# Fitting an antibody to an acidic stretch of Polaribacter cytochrome c

How do you grip a surface where carboxylates alternate with greasy side chains? The hydrophobic groups invite burial, but their charged neighbors need water or polar partners. That is the problem posed by these loops and helices of a Polaribacter cytochrome c.

Here is the target: MNNYFKIIKKYVLFFIVLSLTSCLTNVEDEVEIDPCLDITFSVSVKPIIDAHCVQCHGNGGIYPNLTSYNLISLVAGKIKSEVVSREMPKEESLTQDQIDAIVCWVDSGALNN

And here is the starting antibody Fv: VH: EVQLVQSGAEVKKPGASVKVSCKASGYTYKFQEVHWVRQAPGQGLEWMGRIVINNGDTNYAQKFQGRVTMTRDTSISTAYMELSRLRSDDTAVYYCARLGLAYWGQGTLVTVSS VL: QSVLTQPPSVSEAPRQRVTISCSGSSSNIGNQHVHWYQQLPGKAPKLLIYYNKKRPAGVSDRFSGSKSGTSASLAISGLQSEDEADYYCAAWDESLSAWVFGGGTKLTVL

Structure prediction before any mutation:
């Protein structure tokens, strides 16, 4: 016997296993809650901006002013793109956690919270 | 899995203080804040305040300003809420919550009676 | 009085649809996200909806949220007896610098 029957049997079993694994992968657990829920402007974002951005972006400077929520929120999308690309800040680096906090805040609507 | 385990039920007399603990375990995410919410019997949820884990900064709801103190001990992943000058209308279940208000402890019943 | 206003109770038959309203102001719902919590009898609240309409993993798509102006709504379709609970809306309030909740809505499935 008959390599032909062994081949067909193997092929049928292979299709059955693939069908089962496809169904099983459709139930992949997505139970994790969005970690951005812990991120707020007042606790998470404002301290980063105050510590790393306002020496150049402060009152009386030639660059966009980032000293208040209203001023920061006006350019929130730009702040996000600059920190993600690591174009800003110029003379130091943010940790990935600090970049992620800014991204979370901007993507959730840049709210005053 | 994230678990928030609170200290056991307490019975207090008016004028006393109570201190409730909330211990976090079983996860890899570093929470930034712990919130405290209470619920009087048959009533709704009432936010009391929160503490920032990194630096201990607090924000208290106006109603509790002057009576509530929130602290934490990061070495044991535990937050505390202390409510002083207890009144009978402070009888409630006290909850801690983390990741904003997404994960909740099991609640601590505090009964204030003479 | 709760800062956010919810009906004290709603009821509807099994497999039907119910909505629960939440009314606020420009200092909370009008410029902040709305979140919804389910509280089963004797249990801690459970996050049901966040950021107005997002569901955590493990929450049935029978639950949906929406927001318009200073009001929000939770809809529950295909009602089951297990949906009998208290439901709370919540939002940050800018003027109070505090989280505010609705008074809660008791859902009965008749």
């Amino acid at each position: 016997m008959n390599n032909y029957f062994k081949i067909i049997k193997k092929y049928v079993l292979f299709f059955i296993v693939l069908s089962l694994t496809s169904c099983l992968t459709n139930v992949e657990d997505e139970v994790e809650i969005d970690p951005c829920l812990d991120i707020t402007f007042s606790v998470s974002v404002k301290p980063i901006i105050d510590a790393h951005c306002v020496q150049c972006h402060g009152n009386g400077g030639i660059y966009p002013n980032l000293t208040s929520y209203n001023l920061i929120s006006l350019v929130a999308g730009k702040i996000k793109s600059e920190v993600v690309s690591r174009e800003m800040p110029k003379e130091e680096s943010l940790t990935q956690d600090q970049i992620d906090a800014i991204v979370c805040w901007v993507d959730s609507g840049a709210l005053n919270n | 899995e994230v678990q928030l385990v609170q200290s056991g039920a307490e019975v207090k007399k008016p004028g006393a203080s109570v201190k409730v603990s909330c211990k976090a375990s079983g996860y890899t995410y570093k929470f930034q804040e712990v919130h405290w919410v209470r619920q009087a019997p048959g009533q709704g949820l009432e936010w009391m305040g929160r503490i920032v884990i990194n630096n201990g900064d607090t924000n208290y709801a106006q109603k509790f300003q002057g009576r509530v103190t929130m602290t934490r001990d990061t070495s044991i992943s535990t937050a505390y809420m202390e409510l002083s000058r207890l009144r009978s209308d402070d009888t409630a279940v006290y909850y801690c919550a983390r990741l904003g208000l997404a994960y909740w402890g099991q609640g601590t019943l505090v009964t204030v009676s003479s | 009085q709760s800062v956010l206003t919810q009906p004290p109770s709603v009821s509807e038959a099994p497999r039907q649809r119910v909505t629960i309203s939440c009314s606020g102001s420009s200092s909370n719902i009008g410029n902040q996200h709305v979140h919804w919590y389910q509280q089963l009898p004797g249990k801690a609240p459970k996050l049901l909806i966040y950021y107005n309409k997002k569901r955590p993993a493990g929450v049935s798509d029978r639950f949906s949220g929406s927001k318009s102006g200073t009001s929000a709504s939770l809809a529950i379709s295909g009602l089951q007896s297990e949906d009998e609970a208290d439901y709370y809306c919540a939002a940050w309030d800018e003027s109070l610098s505090a989280w505010v909740f609705g008074g809660g809505t008791k859902l009965t499935v008749l």

Structures and binding changes alike come from a model's assessment of each variant, and nothing is measured. Antibody residues are labeled VH or VL and numbered sequentially along each chain. Each trial is compared with the parent sequence, the best design so far.

## Trial 1: VH L99I, VL Y51K and VL A57N

We begin with VH L99 in CDR-H3, which rests against target I33, P35 and D38. In CDR-L2, VL Y51 hydrogen-bonds to the target's C36 backbone and lies against L37 and S108, while VL A57 meets target V31.

Replacing all three is predicted to weaken binding. The model cannot place the variant reliably. Losing the tyrosine ring may hurt, but we cannot single it out.

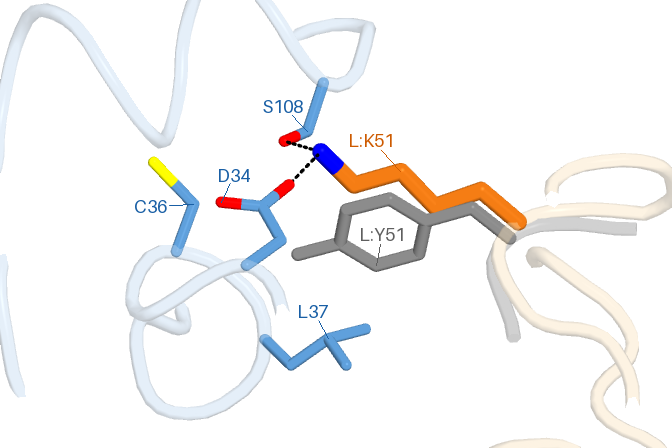
VL Y51K is shown with target D34, C36, L37 and S108, with the old side chain gray, the new one orange and the target blue. Only one of the repeated predictions is pictured each time, with dashes for its possible hydrogen bonds; the text counts only contacts that most of the models share.

## Trial 2: VH Y103Q

VH Y103, in CDR-H3, leans on target I33. Glutamine here is computed to be unfavorable, and no dependable pose emerges. In this setting, an amide may be a poor substitute for a ring against isoleucine.

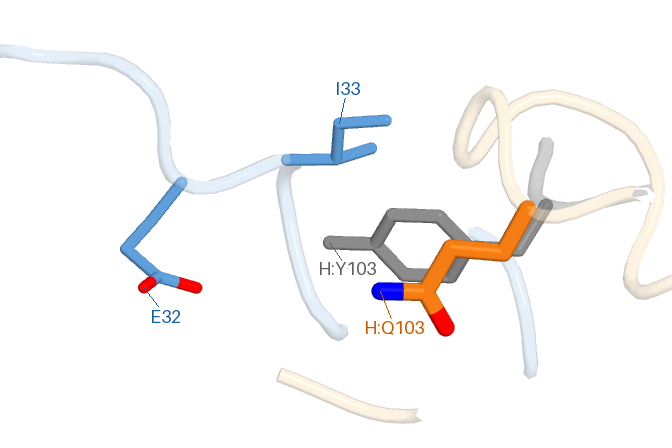
VH Y103Q is laid onto the earlier pose beside target E32 and I33.

## Trial 3: VH V34E and VL N31D

VH V34 in CDR-H1 has no consistent target partner, and VL N31 in CDR-L1 only grazes target L111. Making both acidic is predicted to diminish binding. The pose is uncertain, so contacts offer no explanation, though added negative charge may suit this site poorly.

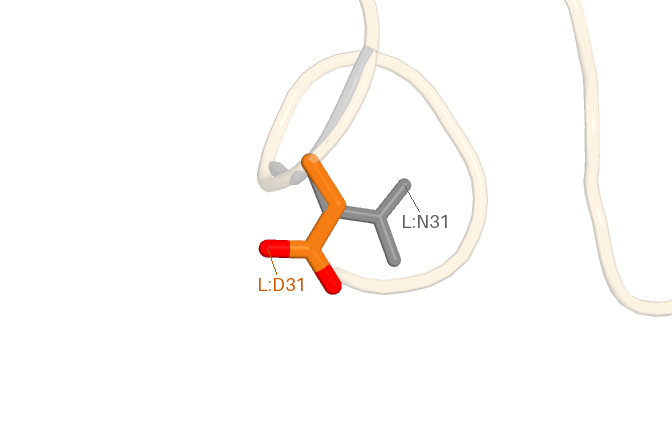
VL N31D is laid onto the earlier pose, with no target residue close enough to draw.

## Trial 4: VH A102G and VH Y103Q

These CDR-H3 neighbors both sit against target I33. Changing them together is predicted to strengthen binding, and we have a new parent sequence.

Both now only brush I33. VH F31 gains contact with target I48 and VL V59 with target V31, while VH Q32 loses its hydrogen bonds to target D38 and S44. Since the glutamine alone was unfavorable, glycine makes the difference, perhaps by letting the loop settle differently.

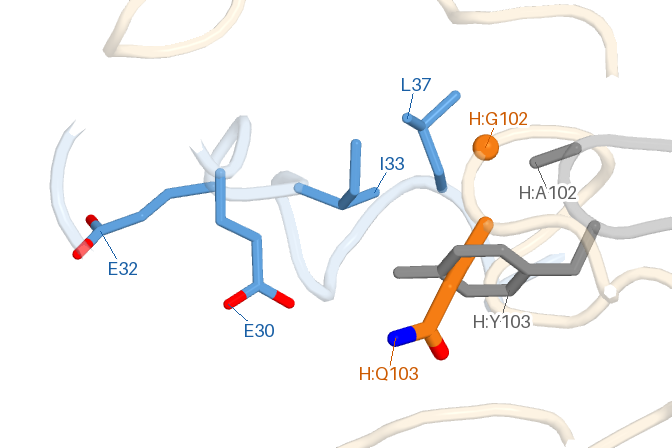
VH A102G and Y103Q appear with target E30, E32, I33 and L37.

## Trial 5: VL P56L

VL P56 in CDR-L2 touches target V31. With leucine, binding is predicted to weaken, and the placement becomes unreliable. The longer side chain may not fit here.

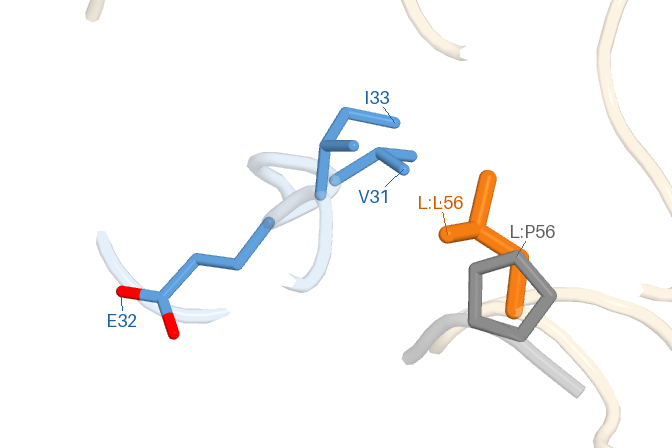
VL P56L appears beside target V31, E32 and I33.

## Trial 6: VH Q32E, VH G102A and VL G30E

VH Q32 in CDR-H1 skims target D38, VH G102 skims target I33, and VL G30 in CDR-L1 has no regular partner. The combination is computed to be unfavorable, with no trustworthy pose. Repulsion near D38 and loss of the CDR-H3 glycine are both plausible causes.

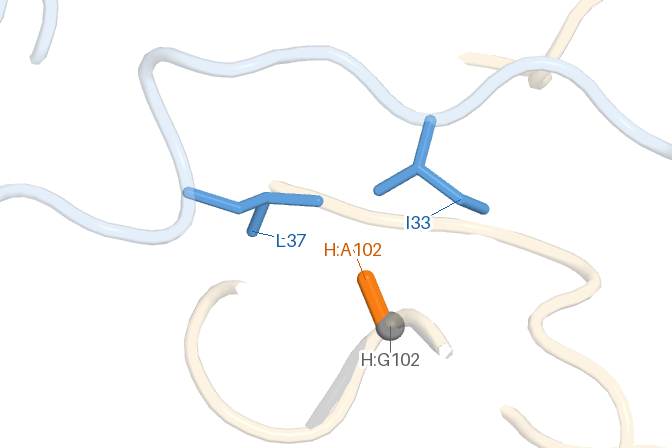
VH G102A is laid onto the earlier pose near target I33 and L37.

## Trial 7: VH F31G, VH Q32Y and VL E94S

In CDR-H1, VH F31 lies against target S44, I48, D97 and Q98, and VH Q32 grazes target D38. VL E94 in CDR-L3 just reaches target N112.

These changes are predicted to diminish binding, and the pose is unresolved. Removing the broad phenyl contact is a likely contributor, though it is not tested alone.

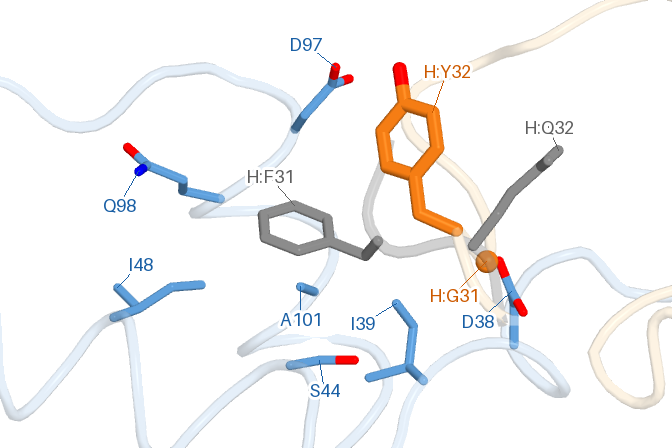
VH F31G and Q32Y are laid onto the earlier pose near target D38, I39, S44, I48, D97, Q98 and A101.

## Trial 8: VL N31V and VL Q32Y

Over in CDR-L1, VL N31 brushes target L111, and VL Q32 hydrogen-bonds to the target's N112 backbone. Replacing both amides is predicted to weaken binding sharply. No reliable pose remains, but neither valine nor tyrosine is likely to reproduce that bond.

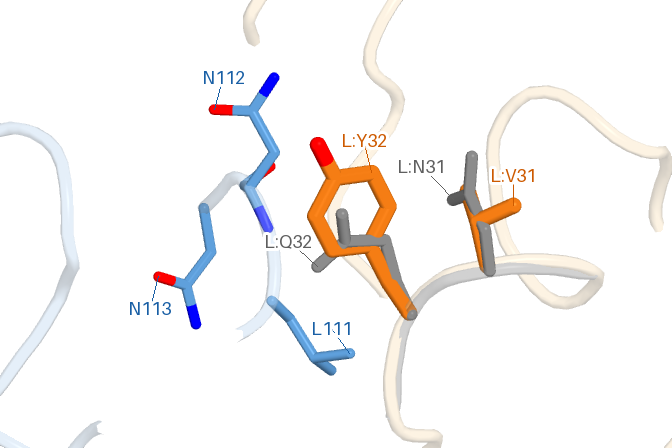
VL N31V and Q32Y are laid onto the earlier pose near target L111, N112 and N113.

## Trial 9: VH Q103H, VL H33T and VL A57N

VH Q103 grazes target I33. VL H33 in CDR-L1 bonds to the target's S108 backbone and contacts L111, while VL A57 makes a backbone-to-backbone hydrogen bond with target E32.

Predicted binding is essentially unchanged, so the parent sequence stays. The new histidine still grazes I33, and threonine keeps L111 but loses the S108 bond. Asparagine adds a second bond to E32, and VL Y51 gains one to S108. The gains and the loss may cancel.

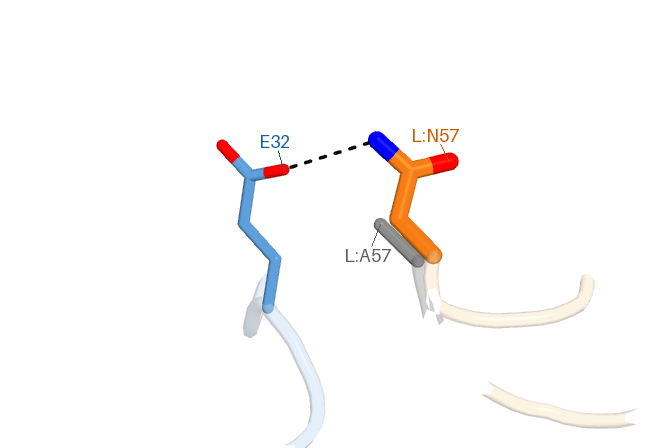
VL A57N appears beside target E32.

## Trial 10: VH F31I, VH G102L and VL Y50F

VH F31 covers target S44, I48, D97 and Q98, and VH G102 skims target I33. The framework residue VL Y50 hydrogen-bonds to target D34 and rests against D34 and L37.

This set is computed to be about neutral and is not kept. The pose, however, is different: isoleucine has no lasting contact, leucine meets target I62, and phenylalanine meets target I62 and Y63. We therefore learn little about their fit at the original site.

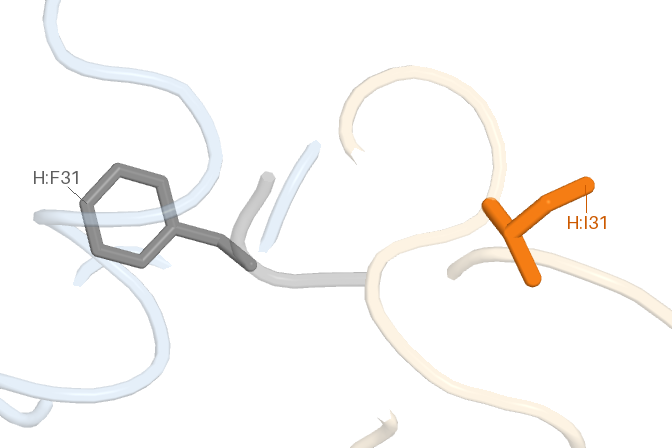
VH F31I is shown with the old binder laid onto the new pose and no target residue close enough to draw.

## Trial 11: VL N31D, VL K53N and VL P56V

VL N31 lightly touches target L111. In CDR-L2, VL K53 has no consistent partner, and VL P56 contacts target V31. Together, the changes are predicted to boost binding, and all three enter the parent sequence.

Valine reaches both target V31 and I33, while VL L47 loses I33 and VL V59 loses V31. Aspartate still only grazes L111, and asparagine makes no regular contact. These shifts do not clearly explain the gain.

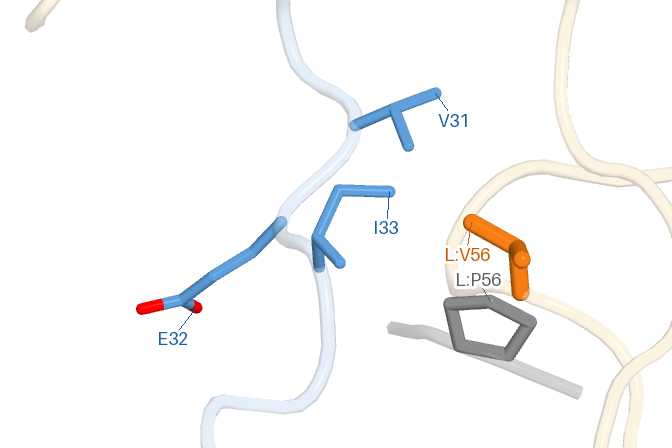
VL P56V appears with target V31, E32 and I33.

## Trial 12: VH G100R and VL D31S

VH G100 in CDR-H3 skims target L37 and D38, and VL D31 skims target L111. The pair is computed to be strongly unfavorable, and the model finds no convincing placement. Arginine could complement D38 in charge, but there may be no room for it.

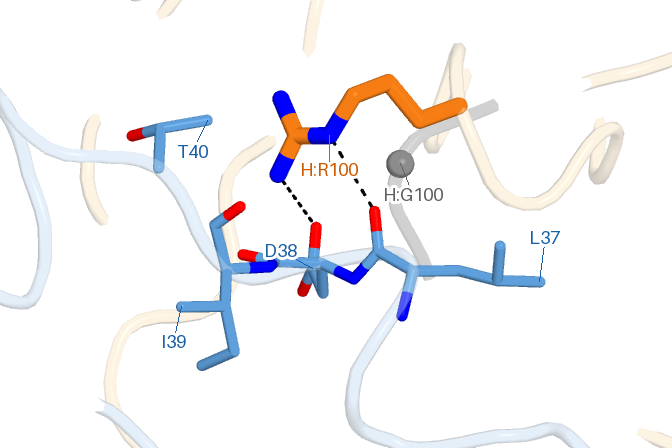
VH G100R appears with target L37, D38, I39 and T40.

## Trial 13: VH G102A

VH G102 makes only glancing contact with target I33. Restoring alanine is predicted to diminish binding greatly, leaving the pose uncertain. This isolates the glycine's value: alongside VH Q103, the loop probably needs its flexibility or small size to hold this pose.

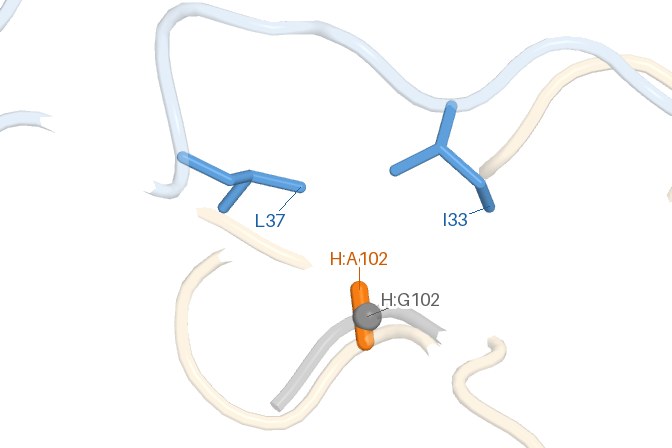
VH G102A appears near target I33 and L37.

## Trial 14: VL H35W and VL V56L

VL H35 in CDR-L1 brushes target L37, and VL V56 sits against target V31 and I33. Enlarging both is predicted to weaken binding severely, with no dependable pose. Crowding is a reasonable guess, and it agrees with leucine's result in trial 5.

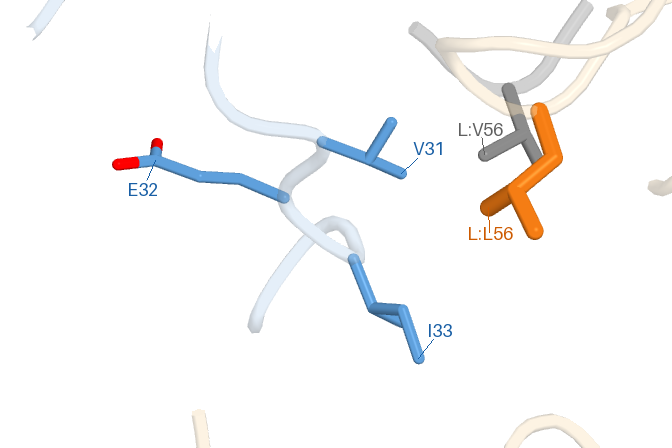
VL V56L appears with target V31, E32 and I33.

## Trial 15: VH E33Q

VH E33 in CDR-H1 rests on target V43. Swapping its acid for an amide is computed to be favorable, and the parent sequence takes the change.

Glutamine keeps V43 and adds two hydrogen bonds with target D38, one through its own backbone and one to the aspartate's backbone. It probably helps by removing repulsion and supplying a donor of nearly the same shape.

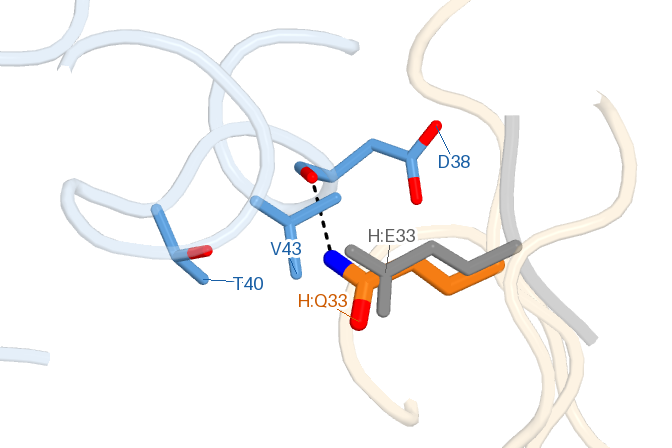
VH E33Q appears with target D38, T40 and V43.

## Trial 16: VH R50N and VL Y51R

VH R50 in CDR-H2 just reaches target V43. VL Y51 bonds to the target's C36 and L37 backbones and lies against L37 and S108.

The two changes are predicted to diminish binding. Asparagine has no stable partner, while the new arginine forms a salt bridge with target D34 and a hydrogen bond to S108. These may not repay the lost ring and backbone bonds, although the VH change could also contribute.

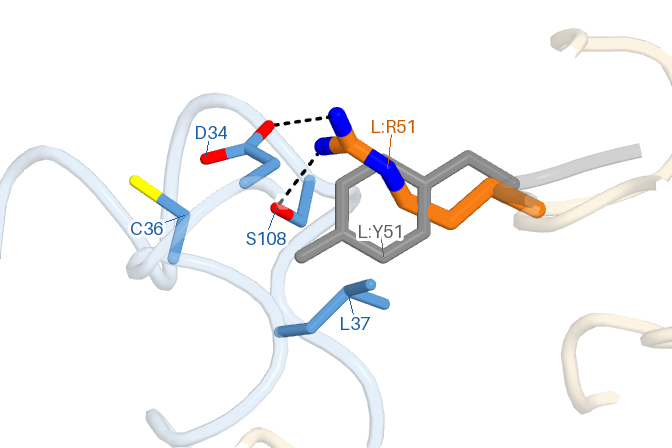
VL Y51R appears with target D34, C36, L37 and S108.

## Trial 17: VL Y50Q

VL Y50 hydrogen-bonds to target D34 and covers D34 and L37. For glutamine, the computed result is unfavorable.

It keeps L37 and bonds to the D34 backbone, but no longer lies against D34. VL Y51 shifts its packing from target S108 to D34, VH G100 gains a backbone bond to target D38, and VL L47 regains target I33. The ring seems to be worth more than these additions.

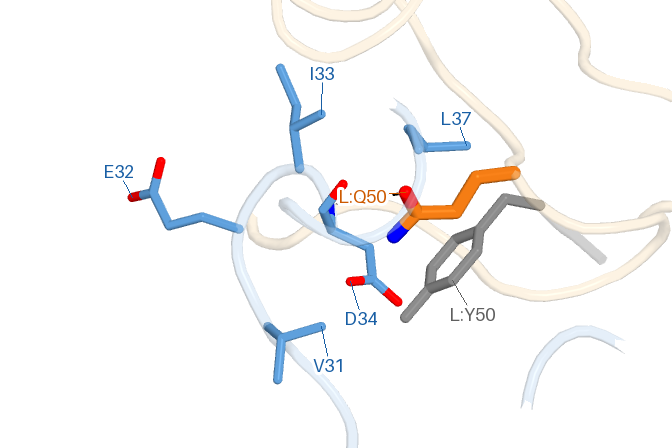
VL Y50Q appears with target V31, E32, I33, D34 and L37.

## Trial 18: VL V56P

VL V56 now contacts target I33. Returning to proline leaves predicted binding about level, and valine stays.

Proline meets target V31, VL L47 picks up target I33, and VL A57 gains packing and a backbone bond with target E32. Either compact residue seems to serve, so valine alone may not explain trial 11.

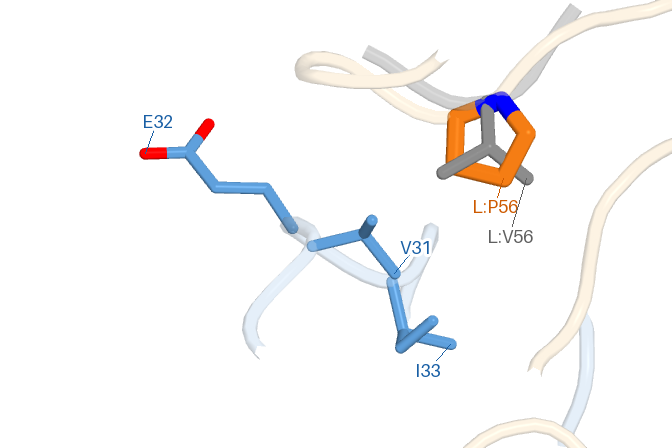
VL V56P appears with target V31, E32 and I33.

## What this target wants

The best design comes from trial 15: VH: EVQLVQSGAEVKKPGASVKVSCKASGYTYKFQQVHWVRQAPGQGLEWMGRIVINNGDTNYAQKFQGRVTMTRDTSISTAYMELSRLRSDDTAVYYCARLGLGQWGQGTLVTVSS VL: QSVLTQPPSVSEAPRQRVTISCSGSSSNIGDQHVHWYQQLPGKAPKLLIYYNNKRVAGVSDRFSGSKSGTSASLAISGLQSEDEADYYCAAWDESLSAWVFGGGTKLTVL

It carries VH E33Q, A102G and Y103Q with VL N31D, K53N and P56V. It is predicted to bind far better than the start, with moderate confidence in the interface.

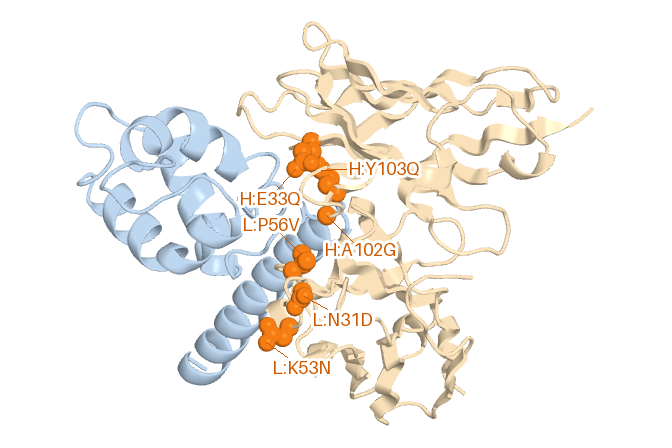
The final complex shows the target in pale blue, the binder in pale orange and the changed side chains as orange spheres.

The predictions favor tyrosines at VL 50 and 51, covering target L37 while bonding to D34 and nearby backbone. They favor a neutral amide at VH 33 beside target D38, glycine at VH 102 alongside VH Q103, and compact valine or proline at VL 56.

Other modelled contacts are never tested singly. VH F31 covers target I39, S44, I48 and A101, VH V52 meets target V43, and VH L99 meets target I33 and D38. VL Q32 and H33 bond to the target's N112 and S108 backbones, and VL W92 rests on target N113.

The predictions argue against an acid at VH 33, leucine at VL 56, and trading away either tyrosine ring. Even on this acidic surface, the variants that introduce lysine or arginine are computed to be unfavorable, though always alongside other changes. Close fit and neutral hydrogen bonding look like the better guide.